# Mutating an antibody Fv against a probable chorismate pyruvate-lyase

The target was a probable chorismate pyruvate-lyase from Gammaproteobacteria: MKLSIEPRWLRQRQLLHNRVPSDVWRWLIDPASLTQRLRRACGGSFRVRVVEHGYLGPEQCELDLLSLRPGNRALIREVQLLCDDEPWVFARSVIPVATLSGPQRRLAHLGNRPLGAVLFSDRSMQRSEVEIAQIVPGHRLFAHATHGLEQQPEDIWGRRSLFRVGGKPLLVSEIFLPAIHAIAAPSGRCGR

The starting Fv, with heavy (H:) and light (L:) chains each numbered sequentially: VH: QVQLQESGPGLVKPSETLSLTCSISGVSVSDYRWSWIRQSPGKGLEWIGYISVSGRTNYNPSLKSRLTISVDTSKNQFSLKITSVTAADTAVYYCASIGGTDYYGIDYWGQGTPVTVSS VL: EIVLTQSPATLSVSPGGRASLSCRASQSVEYVLSWYQQKPGQAPRLVIYGADYRATDISPRFSGSRSGTDFNLTISRMQSGDFAVYFCQQDLGSPWTFGQGTKLEIK

This is the structural model for those sequences.
Amino acid sequence: MKLSIEPRWLRQRQLLHNRVPSDVWRWLIDPASLTQRLRRACGGSFRVRVVEHGYLGPEQCELDLLSLRPGNRALIREVQLLCDDEPWVFARSVIPVATLSGPQRRLAHLGNRPLGAVLFSDRSMQRSEVEIAQIVPGHRLFAHATHGLEQQPEDIWGRRSLFRVGGKPLLVSEIFLPAIHAIAAPSGRCGR
Amino acid sequence: QVQLQESGPGLVKPSETLSLTCSISGVSVSDYRWSWIRQSPGKGLEWIGYISVSGRTNYNPSLKSRLTISVDTSKNQFSLKITSVTAADTAVYYCASIGGTDYYGIDYWGQGTPVTVSS
Amino acid sequence: EIVLTQSPATLSVSPGGRASLSCRASQSVEYVLSWYQQKPGQAPRLVIYGADYRATDISPRFSGSRSGTDFNLTISRMQSGDFAVYFCQQDLGSPWTFGQGTKLEIK
């Protein structure tokens, strides 16, 4: 039996809406800055905890999306977005070395700053259509995203987008952890 | 104030296991990534490996088969083991943090502890 | 593995003078290069990261630069505490590697 260690990333139109939990769906499709949305939803202390930061080899599905070859290294940064020390989101960025030039060199030195805050403040920023995946035990990303959780979920859901800043690509993946289910999702009604 | 202190035997016999511990104060071991670096007159500074906040390790390929780096959160420590040591493992061993809140690099260093591999 | 070659091996500078230390990488490391200062009996201390960013509490007398695979550390208005051994280090490739060091000494 061949078991994939990578999630299957699908465009929104390739998904049956009713197969995605409704409380996660609203987060997955929200076009706004996730960092800004999470800060407003957090009634307490919002912070970023860096879990991994270094020049490493991307996963195959990431190489493909970024047009990189096996053996190419990229700046990989993995963080937890926390509210009152509870992990709400696991975020992974993959930044090709070629993207880290000129003004974008600062992306290598974010410290504890959220990447989303930096990206959405950049006037040159462009974002691709979101891809969505179910992430299950056996996927490498599941193990990374759920590390340290008191109870292990049966599955989690994530999204990824290709961003361009200064015309150069980077990949951001955002994995919604179980605590997000307790947070009121945005309504589909925009009437105010 | 962040402080790191290495501890362990200063003398290890060939073929045995070198075992060192780094005690951390001023921050939690869960807040940083942690590395071991060694320095010898013959090889200068040599990176051994690091352990991430999530417990994943990244080892120098030349040492990988003999290395273990691990964390003990209850004691606020991390450790190094190198098996099957030889005279080439004689060095001053440093523990260090990787990165900080404002920048990236090998930032806080311990005092260093000399280890000699000799019969 | 990426080899970092430092030159000169020893550099003599009068107090108040200016030092320029060189580090050459055997292949591109982009800007993924740091500089460390080490005094006798002490651990190394981070001075420069990302080729040209100063670490916390490092005097602006220290500056870093890059031209392709060639990197320089410049120290202006040398003070007594600046005489030490300096190492460059890259962490783009695995393993992470250090240069062999440049000893910066009085006169």

All structures and binding changes described here are computed predictions, not experimental observations.

## H:R56A

With H:R56A, predicted binding was far poorer than for the parent sequence (the best design so far, here the starting one). In CDR-H2, H:R56 had formed a salt bridge with target E78, and had both hydrogen-bonded to and rested against the helical target residue H144. Alanine has neither the charge nor the reach for these interactions, and the variant could not be placed reliably on the target. The arginine therefore appeared to be an anchor, and it was retained.

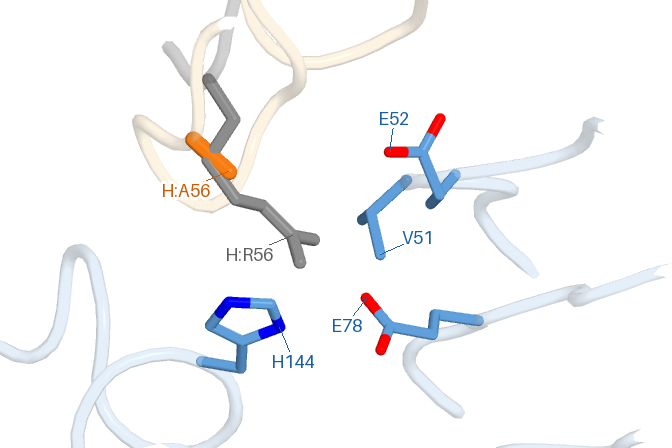
H:R56A near target V51, E52, E78 and H144, with the old side chain in gray, the new one in orange and target residues in blue. Here and below, any dashes link polar atoms that lie close in one sampled model; the discussion ignores those that don't recur across predictions.

## H:S52Q

H:S52Q made the modelled binder much less sticky toward the target. The CDR-H2 serine had only grazed target strand residues V51 and E52, yet with glutamine no dependable binding pose emerged. A plausible reading is that the serine occupied a space too tight for a longer side chain. A residue that makes little contact is not necessarily free to change.

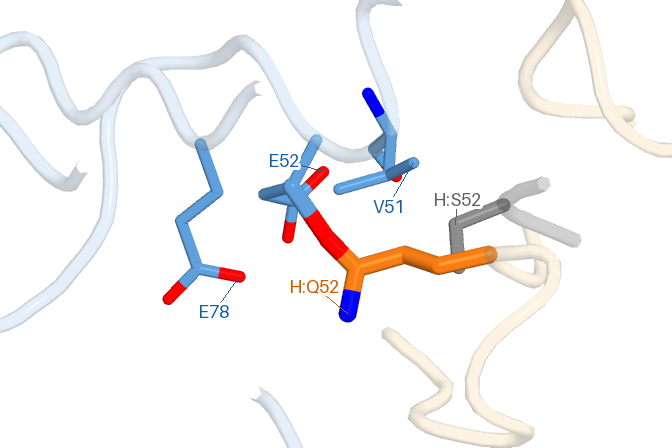
H:S52Q beside target V51, E52 and E78.

## H:R33Q/L:E30D

Predicted binding improved with H:R33Q/L:E30D, and this variant became the parent sequence. In CDR-H1, H:R33 had lain against target E52 and H53, forming a salt bridge with the former and a hydrogen bond to the backbone of the latter. Glutamine kept that hydrogen bond and the packing on E52. It gave up the salt bridge, but H:R56 now formed one with E52, so the target's acid still had a positive partner.

In CDR-L1, the shorter L:D30 touched target V97 just as the glutamate had. The new pairing of charges may explain the gain, although neither mutation was tested alone.

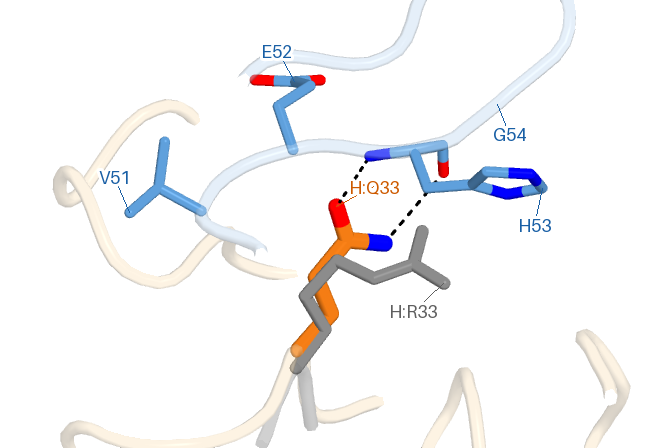
H:R33Q with target V51, E52, H53 and G54.

## H:S30E/H:S52L

H:S30E/H:S52L greatly weakened predicted binding. H:S30, in CDR-H1, had brushed target R49, while H:S52 had sat lightly against target V51 and E52. The Fv adopted a different pose, in which neither new side chain kept a stable contact. Glutamate might have been expected to pair with R49, but it did not. Crowding by leucine would agree with the H:S52Q result, though the two effects could not be separated.

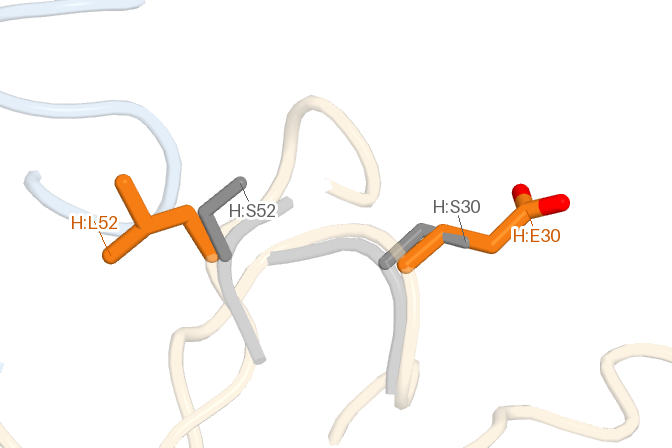
H:S30E/H:S52L, with the parent superposed on the variant's pose and no target residue near enough to draw.

## H:I106T

Under H:I106T, computed binding was improved, and the mutation was carried forward. Neither isoleucine nor threonine at this CDR-H3 position made lasting contact with the target, so the changes lay elsewhere. H:S54 gained a backbone-to-backbone hydrogen bond with target V51 and a hydrogen bond to target E52, while ceasing to pack on target H147. The hydrogen bonds from H:Q33 to the target H53 backbone and from H:Y50 to target E52 disappeared.

The smaller, more polar residue may have altered how the heavy-chain loops settled against the target strand, but the contacts do not show how.

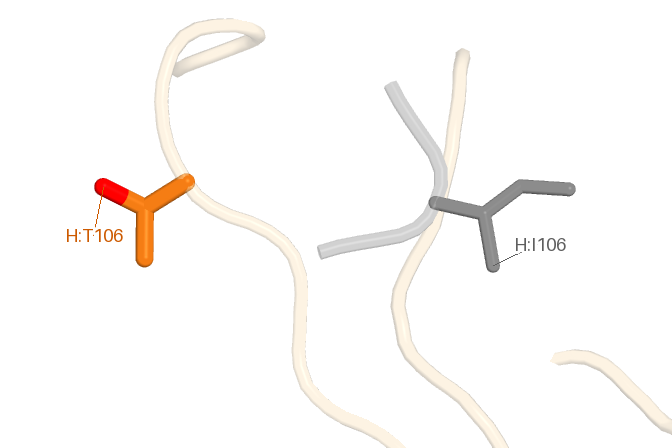
H:I106T, with the parent superposed on the variant's pose and no target residue within drawing range.

## H:G100F/H:D102P/L:D30Y

H:G100F/H:D102P/L:D30Y was predicted to make the Fv a more potent binder, and all three mutations entered the parent sequence. In CDR-H3, H:G100 had offered a backbone hydrogen bond to target H53, whereas phenylalanine packed against both V50 and H53. H:D102 had skimmed target V50, G111 and N112, and the proline replacing it had no persistent contact. In CDR-L1, tyrosine extended the contact at L:30 from target V97 to its helical neighbor A98.

Aromatic rings suit such patches because they can cover nonpolar surface that glycine and aspartate leave exposed. Proline may also have stiffened its loop. The gain could be assigned only to the combination.

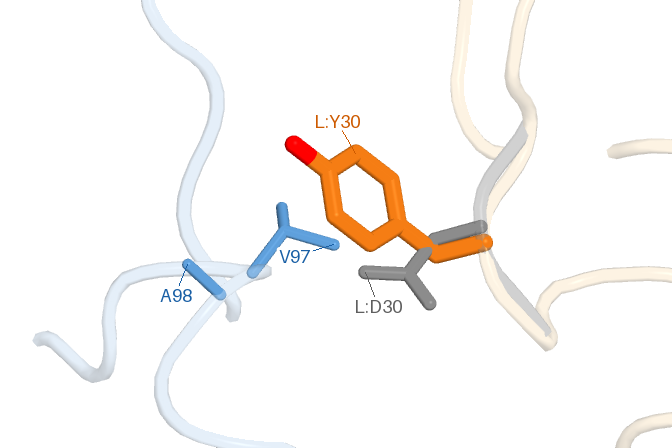
L:D30Y against target V97 and A98.

## H:Q33K/H:G99F/L:G93L

When H:Q33K/H:G99F/L:G93L was introduced, expected binding was far poorer. All three original residues had been marginal contacts: H:Q33 with target E52 and H53, H:G99 in CDR-H3 with target H53, and L:G93 in CDR-L3 with target R73. The variant had no trustworthy pose, so its new contacts could not be assessed. Glycine permits close approach and unusual backbone angles, and bulky replacements may have removed either advantage. The lysine could also have contributed.

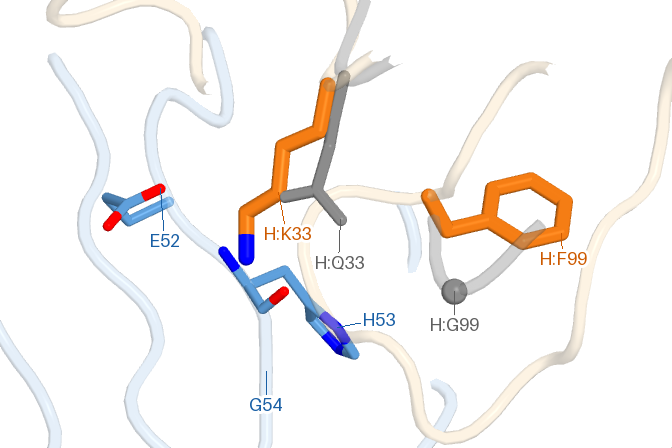
H:Q33K and H:G99F near target E52, H53 and G54, with the variant superposed on the parent's pose.

## H:S30Q/L:Y30M/L:L92E

H:S30Q/L:Y30M/L:L92E left the binder much less sticky in the model. Glutamine preserved the backbone hydrogen bond that H:S30 by then made to target R49. Methionine at L:30 still touched target V97 but no longer reached A98.

In CDR-L3, L:L92 had nestled against target Y55, R73 and V97. Glutamate kept the backbone hydrogen bond to R73 but lost that packing, and formed no salt bridge in return. The backbone bond between H:S54 and target V51 was also lost. Thinner nonpolar contact on the light-chain side was a likely cause of the decline.

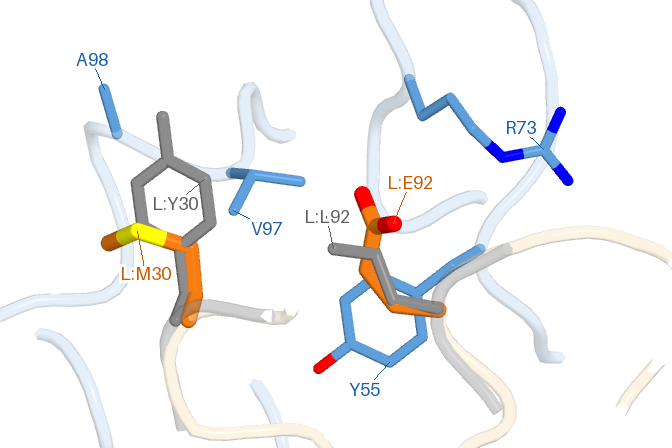
L:L92E and L:Y30M with target Y55, R73, V97 and A98.

## H:S30Q

With H:S30Q alone, predicted binding held roughly steady, and the parent sequence was kept. The backbone hydrogen bond to target R49 gave way to a glancing contact, while H:Y104 gained packing on target H53. This tolerance suggested that the preceding variant's loss came mainly from its light-chain mutations, without distinguishing between them.

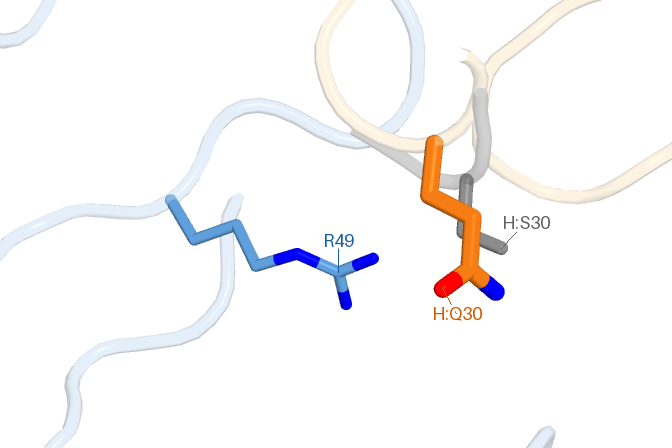
H:S30Q next to target R49.

## H:S52K/L:D91M

H:S52K/L:D91M sharply weakened modelled binding. In the parent sequence, H:S52 now hydrogen-bonded to target E52, and L:D91 in CDR-L3 lay at the fringe of target Y55. Lysine offered a charge complementary to E52, and methionine a nonpolar surface for Y55, but no credible pose was obtained. The result again fitted a size limit at H:52, although L:D91M may have shared responsibility.

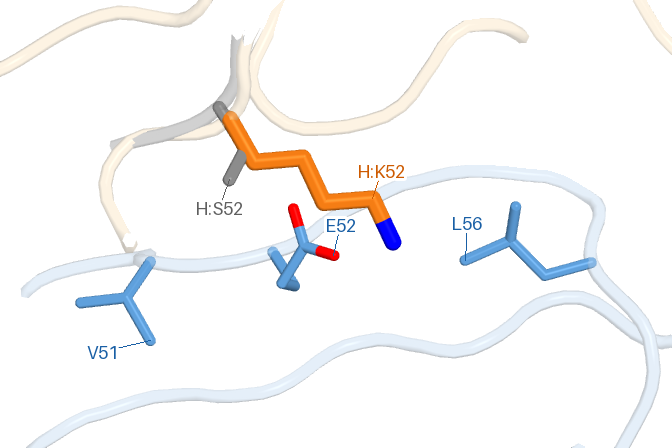
H:S52K near target V51, E52 and L56, with the variant superposed on the parent's pose.

## L:D91G/L:G93R

Predicted binding under L:D91G/L:G93R was severely impaired. These CDR-L3 positions had made only faint contact with target Y55 and R73, respectively. The Fv moved to another pose, where L:G91 grazed target S67 and L:R93 lay close to the like charge of target R69. Removing an acid and adding a base made the loop more positive, which probably suited this arginine-bearing region poorly. Moving the glycine could also have changed the loop's shape.

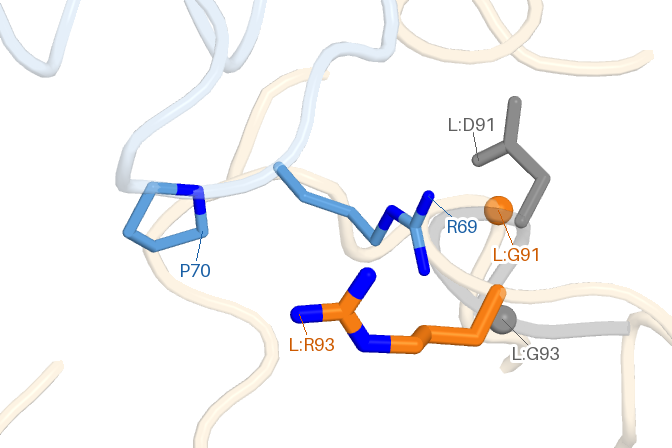
L:D91G/L:G93R near target R69 and P70, with the parent superposed on the variant's pose.

## H:Q33R/H:F100G

H:Q33R/H:F100G, which restored two starting residues, was predicted to make the binder less potent. Where glutamine had only brushed target E52 and H53, arginine recovered its salt bridge to E52 and its hydrogen bond to the H53 backbone. However, H:R56 lost its own bridge to E52, suggesting that the arginines competed for this carboxylate. Glycine at H:100 gave up the ring's packing on target V50 and H53. One salt bridge had thus replaced another while nonpolar contact was lost, a plausible reason for the decline.

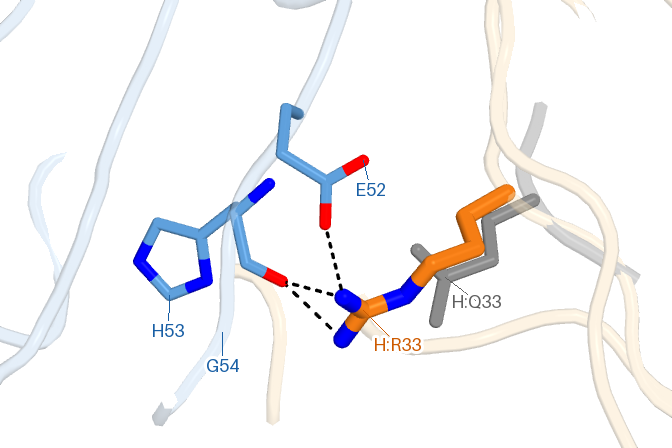
H:Q33R with target E52, H53 and G54.

## L:Y31W

When L:Y31W was made, expected binding was comparable, and the mutation was not adopted. Both aromatic side chains at this CDR-L1 position lay against the helical target residue R105, and L:Y53 also packed on it in the variant. An arginine can rest along either ring system, so the larger one apparently added little.

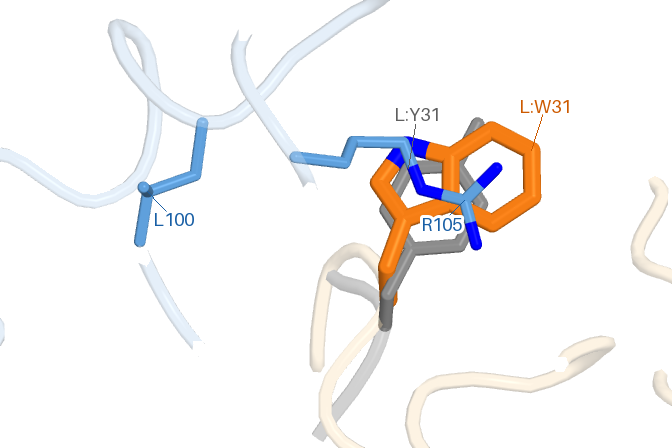
L:Y31W beside target L100 and R105.

## H:S52R/L:L92F

H:S52R/L:L92F rendered the Fv far less sticky in the prediction. Arginine replaced the serine's hydrogen bond to target E52 with packing and a salt bridge. Phenylalanine kept the leucine's packing on target Y55, R73 and V97, but lost the backbone hydrogen bond to R73.

Elsewhere, H:D31 gained a salt bridge with target R47, and H:S54 packed on target H147. Against this, H:V53 lost its packing on target V51, and the backbone hydrogen bonds from H:S30 to target R49 and from H:S54 to target V51 disappeared. The long arginine may have pushed the heavy chain off the strand, a cost that new salt bridges did not repay, though L:L92F could also have contributed.

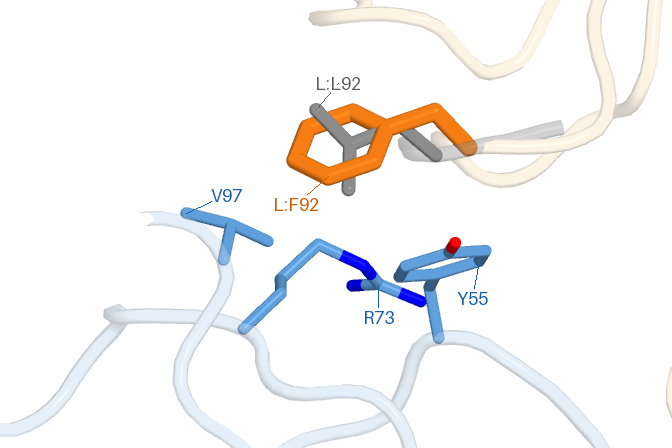
L:L92F among target Y55, R73 and V97.

## The resulting design

The best design was the one reached with H:G100F/H:D102P/L:D30Y. Relative to the start it carried H:R33Q/H:G100F/H:D102P/H:I106T/L:E30Y, and it was predicted to bind far better, with a confidently modelled interface.

Its sequence was: VH: QVQLQESGPGLVKPSETLSLTCSISGVSVSDYQWSWIRQSPGKGLEWIGYISVSGRTNYNPSLKSRLTISVDTSKNQFSLKITSVTAADTAVYYCASIGFTPYYGTDYWGQGTPVTVSS VL: EIVLTQSPATLSVSPGGRASLSCRASQSVYYVLSWYQQKPGQAPRLVIYGADYRATDISPRFSGSRSGTDFNLTISRMQSGDFAVYFCQQDLGSPWTFGQGTKLEIK

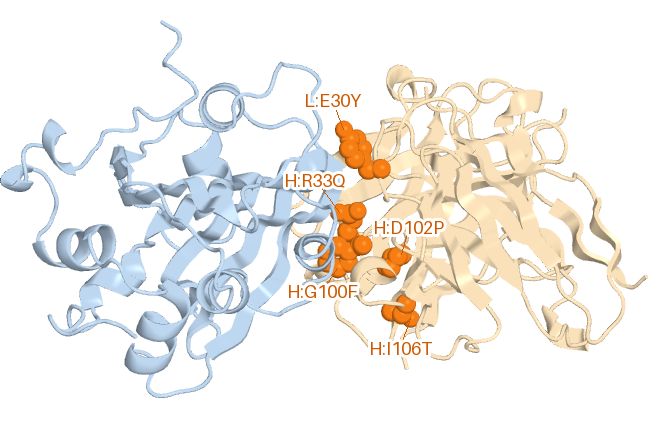
The final complex, with the target in pale blue, the binder in pale orange and side chains that differ from the start as orange spheres.

## What the predictions favor for this target

Along the target strand from R49 to H53, the predictions favored a close heavy-chain fit. Arginine at H:56 bridged target E52 and E78 and engaged H144, while a small serine at H:52 hydrogen-bonded to E52. H:V53 and the H:S54 backbone held target V51, and H:S30 and the acidic H:D31 met target R49. The better combinations had neutral glutamine at H:33 and an aromatic H:100 over target V50 and H53. Away from the contact surface, threonine was preferred to isoleucine at H:106.

On the light-chain side, the favored design covered target V97 and A98 with L:Y30, and target Y55, R73 and V97 with the aliphatic L:L92. Target R105 took either aromatic tested at L:31, together with a salt bridge from L:D52, while L:Y49 and L:Y53 lay against target H109.

The predictions argued most directly against truncating H:R56 or enlarging H:S52. With less certainty, because the mutations came in groups, they also disfavored bulk at H:G99 or L:G93, replacement of L:D91 or L:L92, and added positive charge in CDR-L3.